# Walking through a nanobody design against the ribonuclease P protein component

The target is the protein component of ribonuclease P from Bacteroidota, possibly a single domain of it.

Target sequence: MWIEKTIPIKMNKVSTLNRLKGKELIDALFRKGTVRRSKHLLLKVLEAKESETVLYVGVSVPKRNFKRAVDRNKIKRQLRIALKNAEENIPFSGACMLIYTGRKHPLTSELVEGVKELFGQSNSVD

Starting nanobody, numbered sequentially along the chain: QVQLVESGGGLVQAGGSLRLSCAASGSIDDFFLTGWYRQAPGKQRELVAAILSDDDKIYADSVKGRFTLSRDNAKNTVYLQMNSLKPEDTAVYYCNVFNFPTYWGQGTQVTVSS

Co-folded model of the target and the binder:
Amino acid sequence: MWIEKTIPIKMNKVSTLNRLKGKELIDALFRKGTVRRSKHLLLKVLEAKESETVLYVGVSVPKRNFKRAVDRNKIKRQLRIALKNAEENIPFSGACMLIYTGRKHPLTSELVEGVKELFGQSNSVD
Amino acid sequence: QVQLVESGGGLVQAGGSLRLSCAASGSIDDFFLTGWYRQAPGKQRELVAAILSDDDKIYADSVKGRFTLSRDNAKNTVYLQMNSLKPEDTAVYYCNVFNFPTYWGQGTQVTVSS
Repeated sequence: MWIEKTIPIKMNKVSTLNRLKGKELIDALFRKGTVRRSKHLLLKVLEAKESETVLYVGVSVPKRNFKRAVDRNKIKRQLRIALKNAEENIPFSGACMLIYTGRKHPLTSELVEGVKELFGQSNSVD
Repeated sequence: QVQLVESGGGLVQAGGSLRLSCAASGSIDDFFLTGWYRQAPGKQRELVAAILSDDDKIYADSVKGRFTLSRDNAKNTVYLQMNSLKPEDTAVYYCNVFNFPTYWGQGTQVTVSS
């Protein structure tokens, strides 16, 4: 019988992505969430404790950076695609809000890389 | 570095209106996700309204249809228009920015007399 001498594997906790909604989750994000940043993305995240496997996700594109709704909706769709492509690399469940902070229309590949970077960061911001 | 200033509170009779302002000073690149909270005496601070995107705003059930959020990006200011005010709306109102770290204003008192 071999001894339990295995290399720790970072396990993905998330099995489902759902739309962020509801006053209670949004309140919790405002009060208790932690912020992560990359070049053109901001993520505010509230990690669930232990047993939860769902990540509730909101996406946002500021009107001051893109005045036309069609442009904002296109970028929001790209953000959701980027989240889906990074889904297996998300290390926590809970709730988050992902914000595109760039002023130019992004490539979806850039968003995928940025999302993976954000989910790999620690919550410390000291 | 970032300061939030609430203003626009005051004493008003039931049925009246007030407009609250939340203005940010300093450097804050993403001041567009804002929540308004209120705290009545002896109660916990509660979320009243939040602007999450241009088309995605939320309101507490107790204020829906009476309160309206708006934003002036040129002034880095968010407004809460409060109509048809009731005595139960009496509270200190706070704004909060969705940024890192979390920022709270000092609050503005709203008192609604019957």

The structures here, and the direction of every change in binding, come from computation; no measurement has confirmed them.

## Round 1: Asp29 to Glu

It seems that the Asp29 to Glu variant binds the target less strongly than the starting nanobody, which is the first working design; this is a prediction, and Asp29 stays. The residue sits in CDR1, the first binding loop. Both side chains are negatively charged, and Glu is one carbon longer. Neither version is modelled in a reliable position on the target, so no contact can explain the loss.

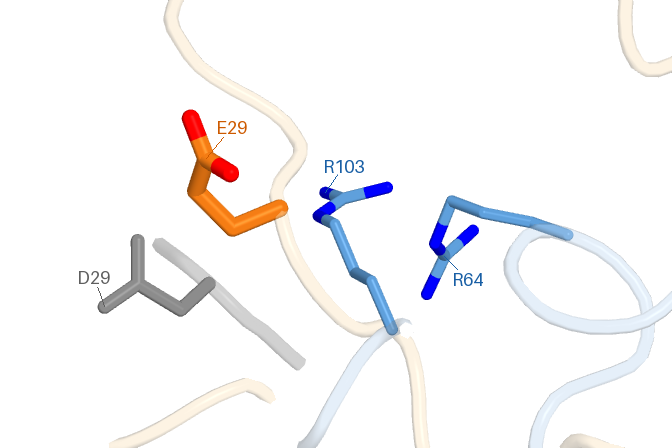
Close-up of Asp29 to Glu with target residues Arg64 and Arg103; the old side chain is gray, the new one orange and the target's residues blue. In every panel, a dashed line is a polar contact in that particular model; some don't hold up in repeat predictions, and the text doesn't count them.

## Round 2: Thr34 to Asn and Phe98 to Ile

This round pairs a CDR1 substitution, Thr34 to Asn, with one in CDR3, Phe98 to Ile. When binding to the target is assessed, the double variant is predicted to bind less strongly than the working design, which is kept. Asn is bulkier and more polar than Thr, while Ile is greasy like Phe but has no aromatic ring. The model still gives no dependable placement, so the loss can't be assigned to either substitution.

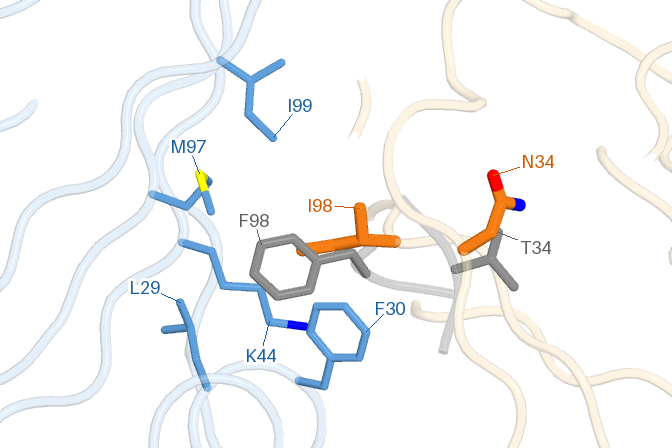
Close-up of Phe98 to Ile and Thr34 to Asn, with target residues Leu29, Phe30, Lys44, Met97 and Ile99.

## Round 3: Phe32 to Tyr, Leu33 to Thr and Asp54 to Trp

Looking at Phe32 to Tyr, Leu33 to Thr and Asp54 to Trp together, the predicted binding verdict is unfavorable, and none is carried forward. The first two lie in CDR1 and the third in CDR2. Tyr keeps the ring of Phe and adds a hydroxyl, Thr gives up much of Leu's greasy surface, and Trp replaces a negative charge with a large aromatic group. With no trustworthy pose before or after, the three effects can't be separated.

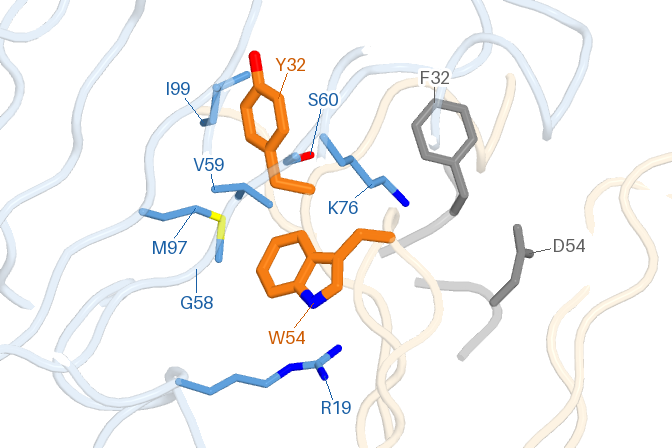
Close-up of Asp54 to Trp and Phe32 to Tyr, the old binder laid onto the new pose, with target residues Arg19, Gly58, Val59, Ser60, Lys76, Met97 and Ile99.

## Round 4: Leu33 to Phe

Seemingly, the affinity of the Leu33 to Phe variant for the target is lower than that of the working design, again as a prediction. Leu33 therefore remains in CDR1. The substitution trades a branched greasy side chain for a larger, aromatic one. The interface is still not modelled with any certainty, so whether the extra bulk finds a place on the target is an open question.

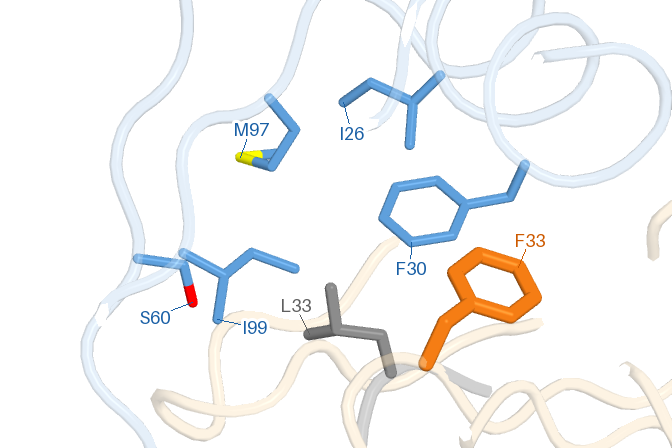
Close-up of Leu33 to Phe with target residues Ile26, Phe30, Ser60, Met97 and Ile99.

## Round 5: Phe32 to Tyr and Ile58 to Thr

The predicted effect of Phe32 to Tyr with Ile58 to Thr on binding is favorable, and by a large margin. Both are carried forward into a new working design.

The variant also has a usable pose. Tyr32, in CDR1, lies against the target's Pro62, Ile99 and Thr101, while Thr58, in CDR2, touches the target's Ile26. Tyr plausibly suits its mixed surroundings because it offers both an aromatic face and a polar group. The earlier contacts are unknown and the two substitutions arrive together, so neither can be credited alone.

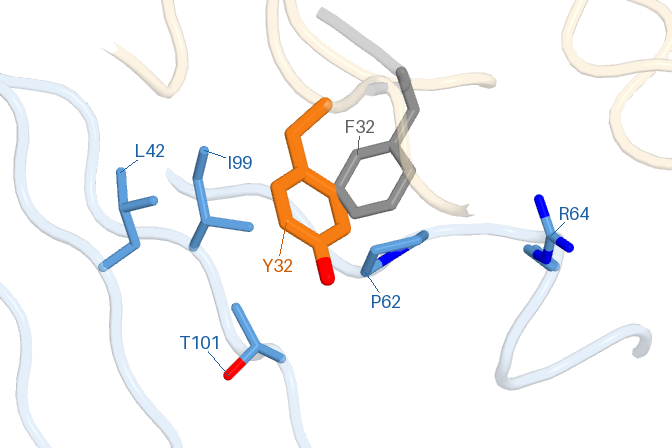
Close-up of Phe32 to Tyr with target residues Leu42, Pro62, Arg64, Ile99 and Thr101.

## Round 6: Asp29 to Glu, Leu52 to Phe and Phe98 to Trp

It seems that the variant combining Asp29 to Glu, Leu52 to Phe and Phe98 to Trp binds the target far less strongly than the working design, by prediction. All three are dropped.

In the working design, Asp29 pairs its charge with the target's Arg64 and also hydrogen-bonds to it through its own backbone. Leu52, in CDR2, nestles against Ile26, Phe30 and Met97, with a backbone hydrogen bond to Ser60. Phe98 rests on Phe30, and its backbone bonds to Lys44. The variant has no reliable pose, so what becomes of these contacts is unknown, as is which substitution does the harm.

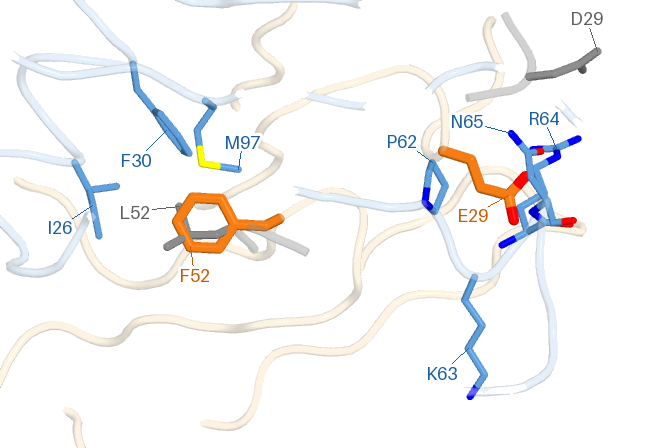
Close-up of Leu52 to Phe and Asp29 to Glu, the variant laid onto the earlier design's pose, with target residues Ile26, Phe30, Pro62, Lys63, Arg64, Asn65 and Met97.

## Round 7: Asp30 to Val, Leu33 to Phe and Ser53 to Ala

When binding to the target is assessed, the variant with Asp30 to Val, Leu33 to Phe and Ser53 to Ala is predicted to bind more strongly than the working design, and it takes over that role.

Asp30 only grazes the target's Arg64, whereas Val30 sits against Pro62, a greasy match that may help. Leu33 touches Phe30, Lys44, Met97 and Ile99; Phe33 instead meets Ile26 and Phe30. Ser53 contacts Ser60, while Ala53 moves to Pro62 and shares a backbone-to-backbone hydrogen bond with Lys63.

Elsewhere, the binder's Asp29, Asp54 and Asp55 gain salt bridges with the target's Arg103, Lys76 and Lys63. In exchange, Ala50 loses Phe30, Leu52 loses Ile26, and Asp54 loses a hydrogen bond to the backbone of Lys63. The gain belongs to the group.

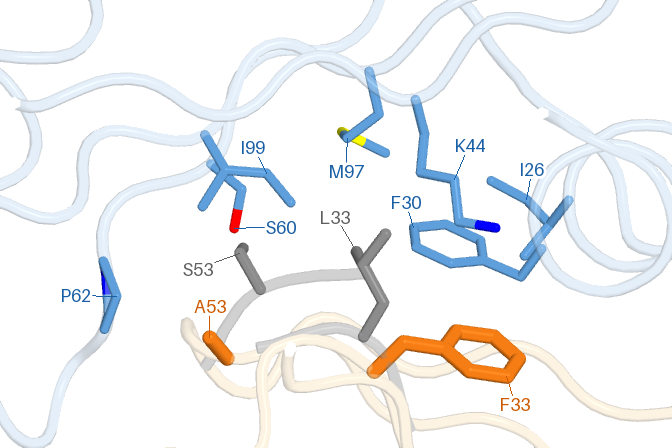
Close-up of Leu33 to Phe and Ser53 to Ala with target residues Ile26, Phe30, Lys44, Ser60, Pro62, Met97 and Ile99.

## Round 8: Asp29 to Thr, Tyr32 to Trp and Leu52 to Ile

Looking at Asp29 to Thr, Tyr32 to Trp and Leu52 to Ile, the predicted binding verdict is strongly unfavorable, and the working design stands.

Before the change, Asp29 forms a salt bridge with the target's Arg103 and a backbone hydrogen bond to Arg64. Tyr32 covers Leu42, Pro62, Ile99 and Thr101, and Leu52 touches Phe30. Afterwards, no placement is dependable. Thr has no charge to offer Arg103, which may contribute, but the round doesn't isolate a culprit.

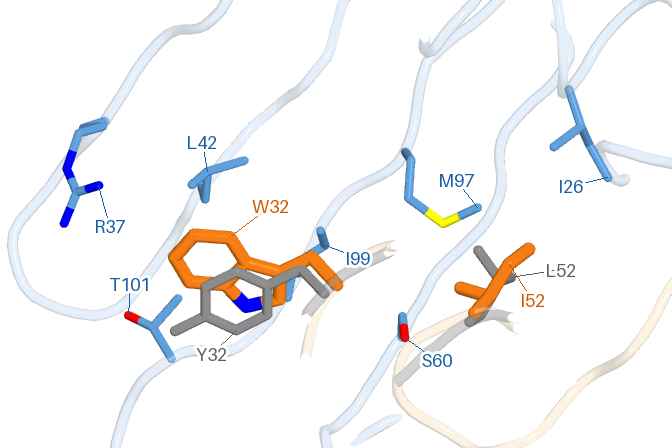
Close-up of Tyr32 to Trp and Leu52 to Ile with target residues Ile26, Arg37, Leu42, Ser60, Met97, Ile99 and Thr101.

## Round 9: Asp29 to Gln, Thr58 to His and Phe98 to Tyr

Seemingly, the affinity of the variant with Asp29 to Gln, Thr58 to His and Phe98 to Tyr is much lower than that of the working design, by prediction. Nothing is carried forward.

This time the variant's contacts are visible. Gln29 makes only marginal contact with the target's Arg64, and the salt bridge with Arg103 is gone, as expected for a neutral side chain. His58 shifts from Lys23 to Ile26. Tyr98 keeps Phe30 and Lys44 but loses Val35 and Leu42. Tyr32 also loses Pro62, and Asn73 its backbone hydrogen bond to Arg64. The lost charge pairing is a likely factor, though not a proven one.

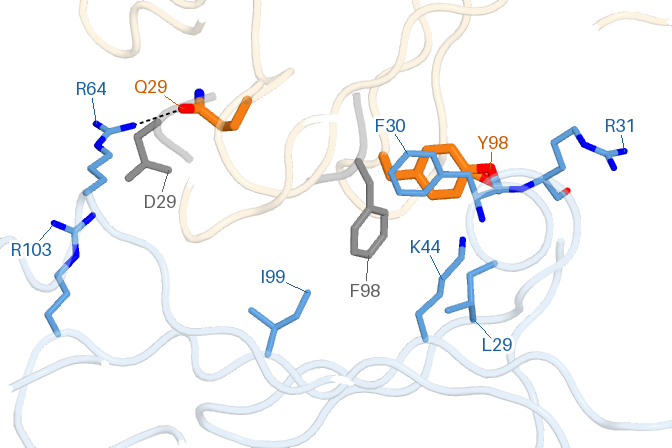
Close-up of Phe98 to Tyr and Asp29 to Gln with target residues Leu29, Phe30, Arg31, Lys44, Arg64, Ile99 and Arg103.

## Round 10: Val30 to Asp, Phe33 to Leu and Phe98 to Trp

The predicted effect of Val30 to Asp, Phe33 to Leu and Phe98 to Trp on binding is detrimental, and heavily so. The working design is unchanged.

Asp30 leaves Pro62 and forms a salt bridge with the target's Arg64. Leu33 holds on to Phe30 but loses Ile26. Trp98 gains Ile99, loses Val35, and keeps Phe30, Leu42 and Lys44. Meanwhile Asp29 gives up its salt bridge with Arg103, and Leu52 its contact with Phe30. One reading is that the new charge pair merely offsets the lost one while greasy contact shrinks.

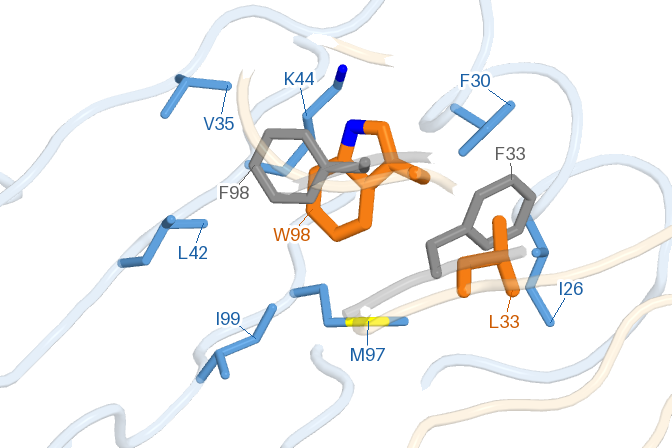
Close-up of Phe98 to Trp and Phe33 to Leu with target residues Ile26, Phe30, Val35, Leu42, Lys44, Met97 and Ile99.

## Round 11: Tyr32 to Thr

It seems that the Tyr32 to Thr variant binds the target far less strongly than the working design, by prediction, so Tyr32 stays. Here the substitution stands alone. Tyr32 spans the target's Leu42, Pro62, Ile99 and Thr101, and the variant has no dependable pose. Thr keeps a hydroxyl but has no ring, so the likely loss is the broad aromatic surface.

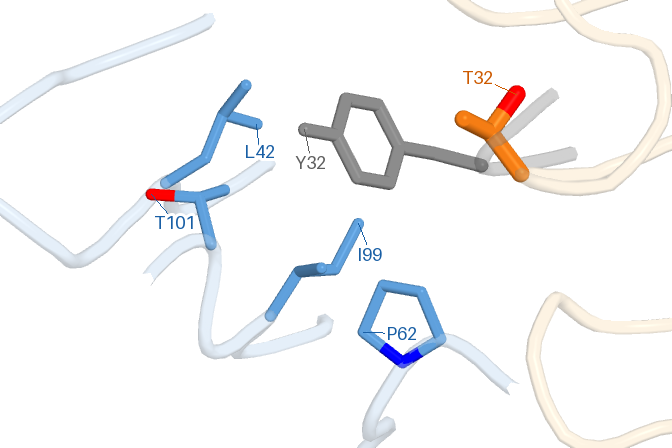
Close-up of Tyr32 to Thr with target residues Leu42, Pro62, Ile99 and Thr101.

## Round 12: Phe98 to Trp

When binding to the target is assessed, the Phe98 to Trp variant is predicted to bind more strongly than the working design, and it becomes the new one. Phe98 already lies against the target's Phe30, Val35, Leu42 and Lys44. Trp98 keeps all four, then adds Ile99 and Asp126, including a hydrogen bond to Asp126. The larger aromatic side chain probably helps by covering more of the target.

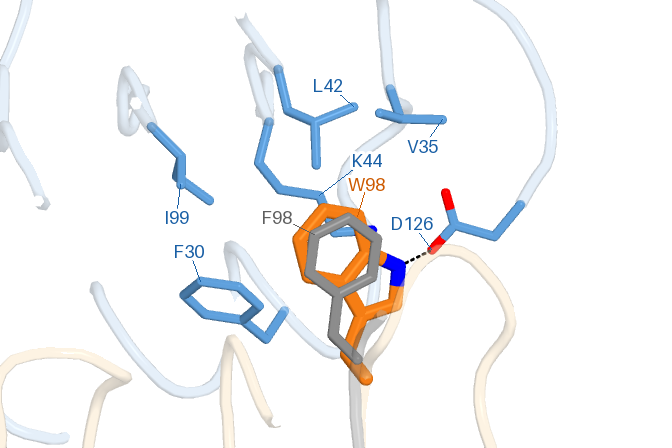
Close-up of Phe98 to Trp with target residues Phe30, Val35, Leu42, Lys44, Ile99 and Asp126.

## Round 13: Asp29 to Glu

Looking at Asp29 to Glu in this background, the predicted binding verdict is neutral, and the working design keeps Asp29. Both residues form a salt bridge with the target's Arg103 and a backbone hydrogen bond to Arg64. The shared negative charge seems to matter more here than the added length.

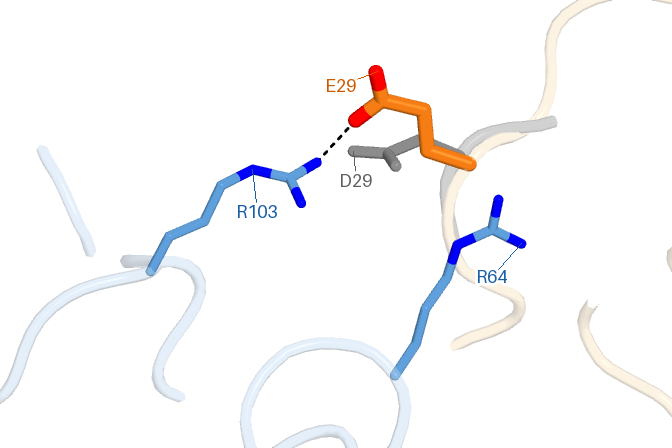
Close-up of Asp29 to Glu with target residues Arg64 and Arg103.

## Round 14: Phe100 to Gln

Seemingly, the Phe100 to Gln variant's affinity for the target is higher than that of the working design, by prediction, and Gln100 is carried forward. In CDR3, Phe100 lies against the target's Arg37. Gln100 hydrogen-bonds to Arg37 instead and also touches Leu42. A polar side chain may simply be a better partner for this arginine than a purely greasy one.

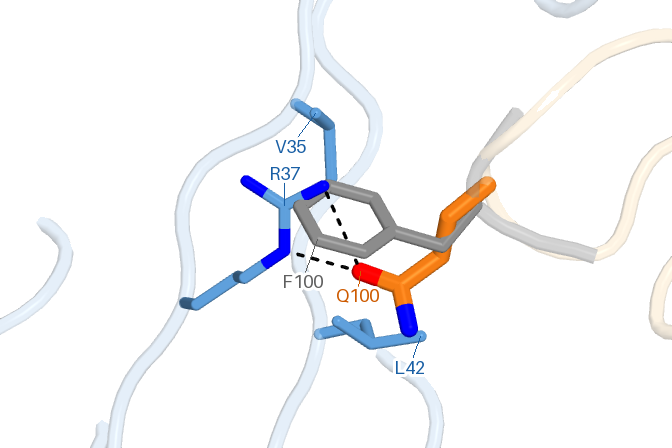
Close-up of Phe100 to Gln with target residues Val35, Arg37 and Leu42.

## Round 15: Leu52 to Val

The predicted effect of Leu52 to Val on binding is detrimental, by a large margin, and Leu52 stays. Leu52 reaches the target's Phe30 and Met97; Val52 keeps Phe30, picks up Ile26 and loses Met97. The disturbance spreads: Val30 loses Pro62, and Tyr32 loses Leu42 and Thr101, although Trp98 gains Ile99. Val is shorter by one carbon, which probably leaves this greasy patch less well filled.

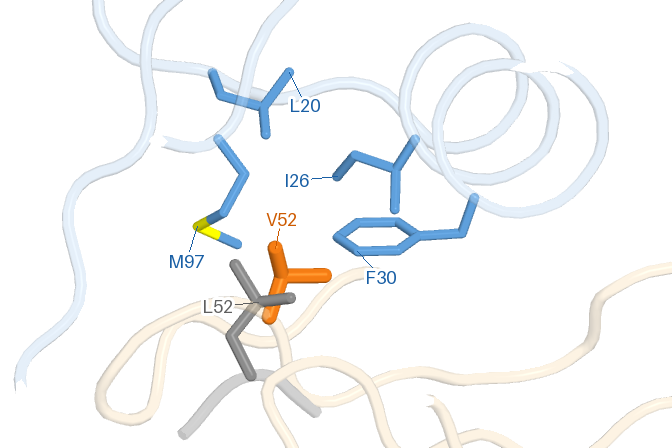
Close-up of Leu52 to Val, the old binder laid onto the new pose, with target residues Leu20, Ile26, Phe30 and Met97.

## Round 16: Val30 to Asp, Lys57 to Thr and Gln100 to Tyr

It seems that the variant with Val30 to Asp, Lys57 to Thr and Gln100 to Tyr binds the target less strongly than the working design, by prediction, and it is set aside.

The contacts don't explain why. Asp30 still touches the target's Pro62, and position 57 has no lasting contact either way. Tyr100 keeps the hydrogen bond to Arg37 and covers Val35 and Leu42 as well. Ile28 gains a backbone hydrogen bond to Arg64, Trp98 gains Ile99, and Thr58 swaps Lys23 for Ile26. More contacts do not guarantee a better prediction.

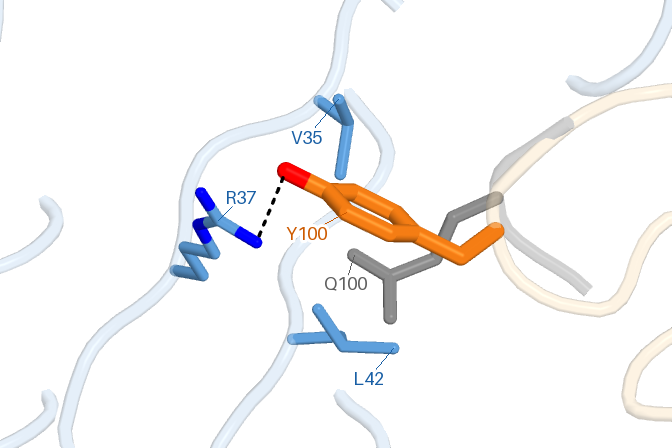
Close-up of Gln100 to Tyr with target residues Val35, Arg37 and Leu42.

## Round 17: Asp55 to Ser

When binding to the target is assessed, the Asp55 to Ser variant is predicted to bind less strongly than the working design, so Asp55 is retained. In CDR2, Asp55 forms a salt bridge with the target's Lys63, while Ser55 has only a glancing contact with it. Thr58 also trades Lys23 for Ile26, and Asn76 loses its hydrogen bond to Arg64. Losing the negative charge beside a lysine is the simplest explanation.

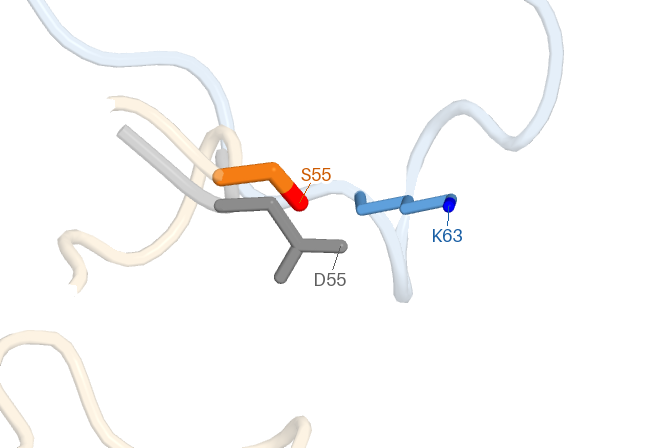
Close-up of Asp55 to Ser with target residue Lys63.

## The design that comes out ahead

The overall best is the design reached with Phe100 to Gln. It is predicted to bind far more strongly than the starting nanobody, and its interface is modelled with confidence.

Final sequence: QVQLVESGGGLVQAGGSLRLSCAASGSIDVFYFTGWYRQAPGKQRELVAAILADDDKTYADSVKGRFTLSRDNAKNTVYLQMNSLKPEDTAVYYCNVWNQPTYWGQGTQVTVSS

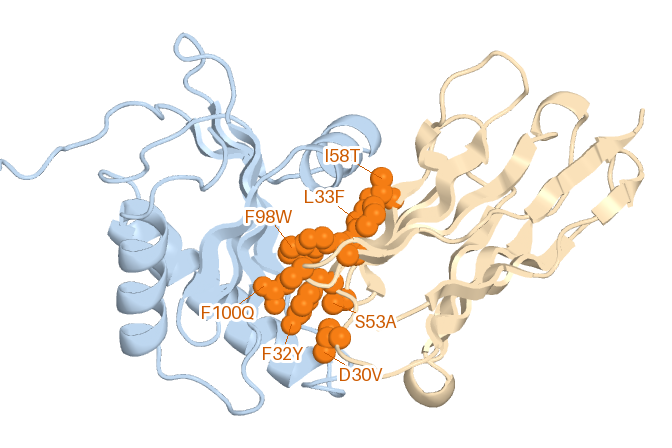
The whole final complex, target in pale blue and binder in pale orange, with the side chains that differ from the start shown as orange spheres.

## What this target wants from a binder

The predictions favor a greasy, partly aromatic center ringed by charged and polar contacts. Position 32 wants Tyr, set against the target's Leu42, Pro62, Ile99 and Thr101. Thr alone is costly there, and Trp appears only in a losing group. Position 52 wants Leu, against Phe30 and Met97. Val alone is costly, and Ile and Phe fare badly in company.

At position 98, Trp improves on Phe when tested alone in a settled design, though it also appears in two losing groups. Its contact with Asp126 is absent from the final model, so that bond is a weak basis for design. Position 33 holds Phe against Ile26 and Phe30, but with doubt: Phe alone hurts the starting design and helps only as part of a group.

Around this center, the target's basic residues favor acidic or polar partners. Asp55 pairs with Lys63, and losing that charge is unfavorable. Asp54 pairs with Lys76 and is best left alone, although its only replacement, Trp, came in a group. Gln100 suits Arg37 better than Phe does. At position 29, Asp and Glu are interchangeable in the later design, while neutral Thr and Gln occur only in losing groups.

Negative charge is not welcome everywhere, however. Val30 sits against Pro62, and both groups that restore Asp30 lose, even when it reaches Arg64. Ala53 and Thr58 belong to winning groups, so their own shares are unknown. Framework residues Tyr37, Leu47, Ala60 and Asn76 also touch the target and were never varied, so keeping them is the cautious choice.

Above all, the predictions warn against shortening Leu52, stripping the ring from Tyr32, or judging a variant by its contacts alone.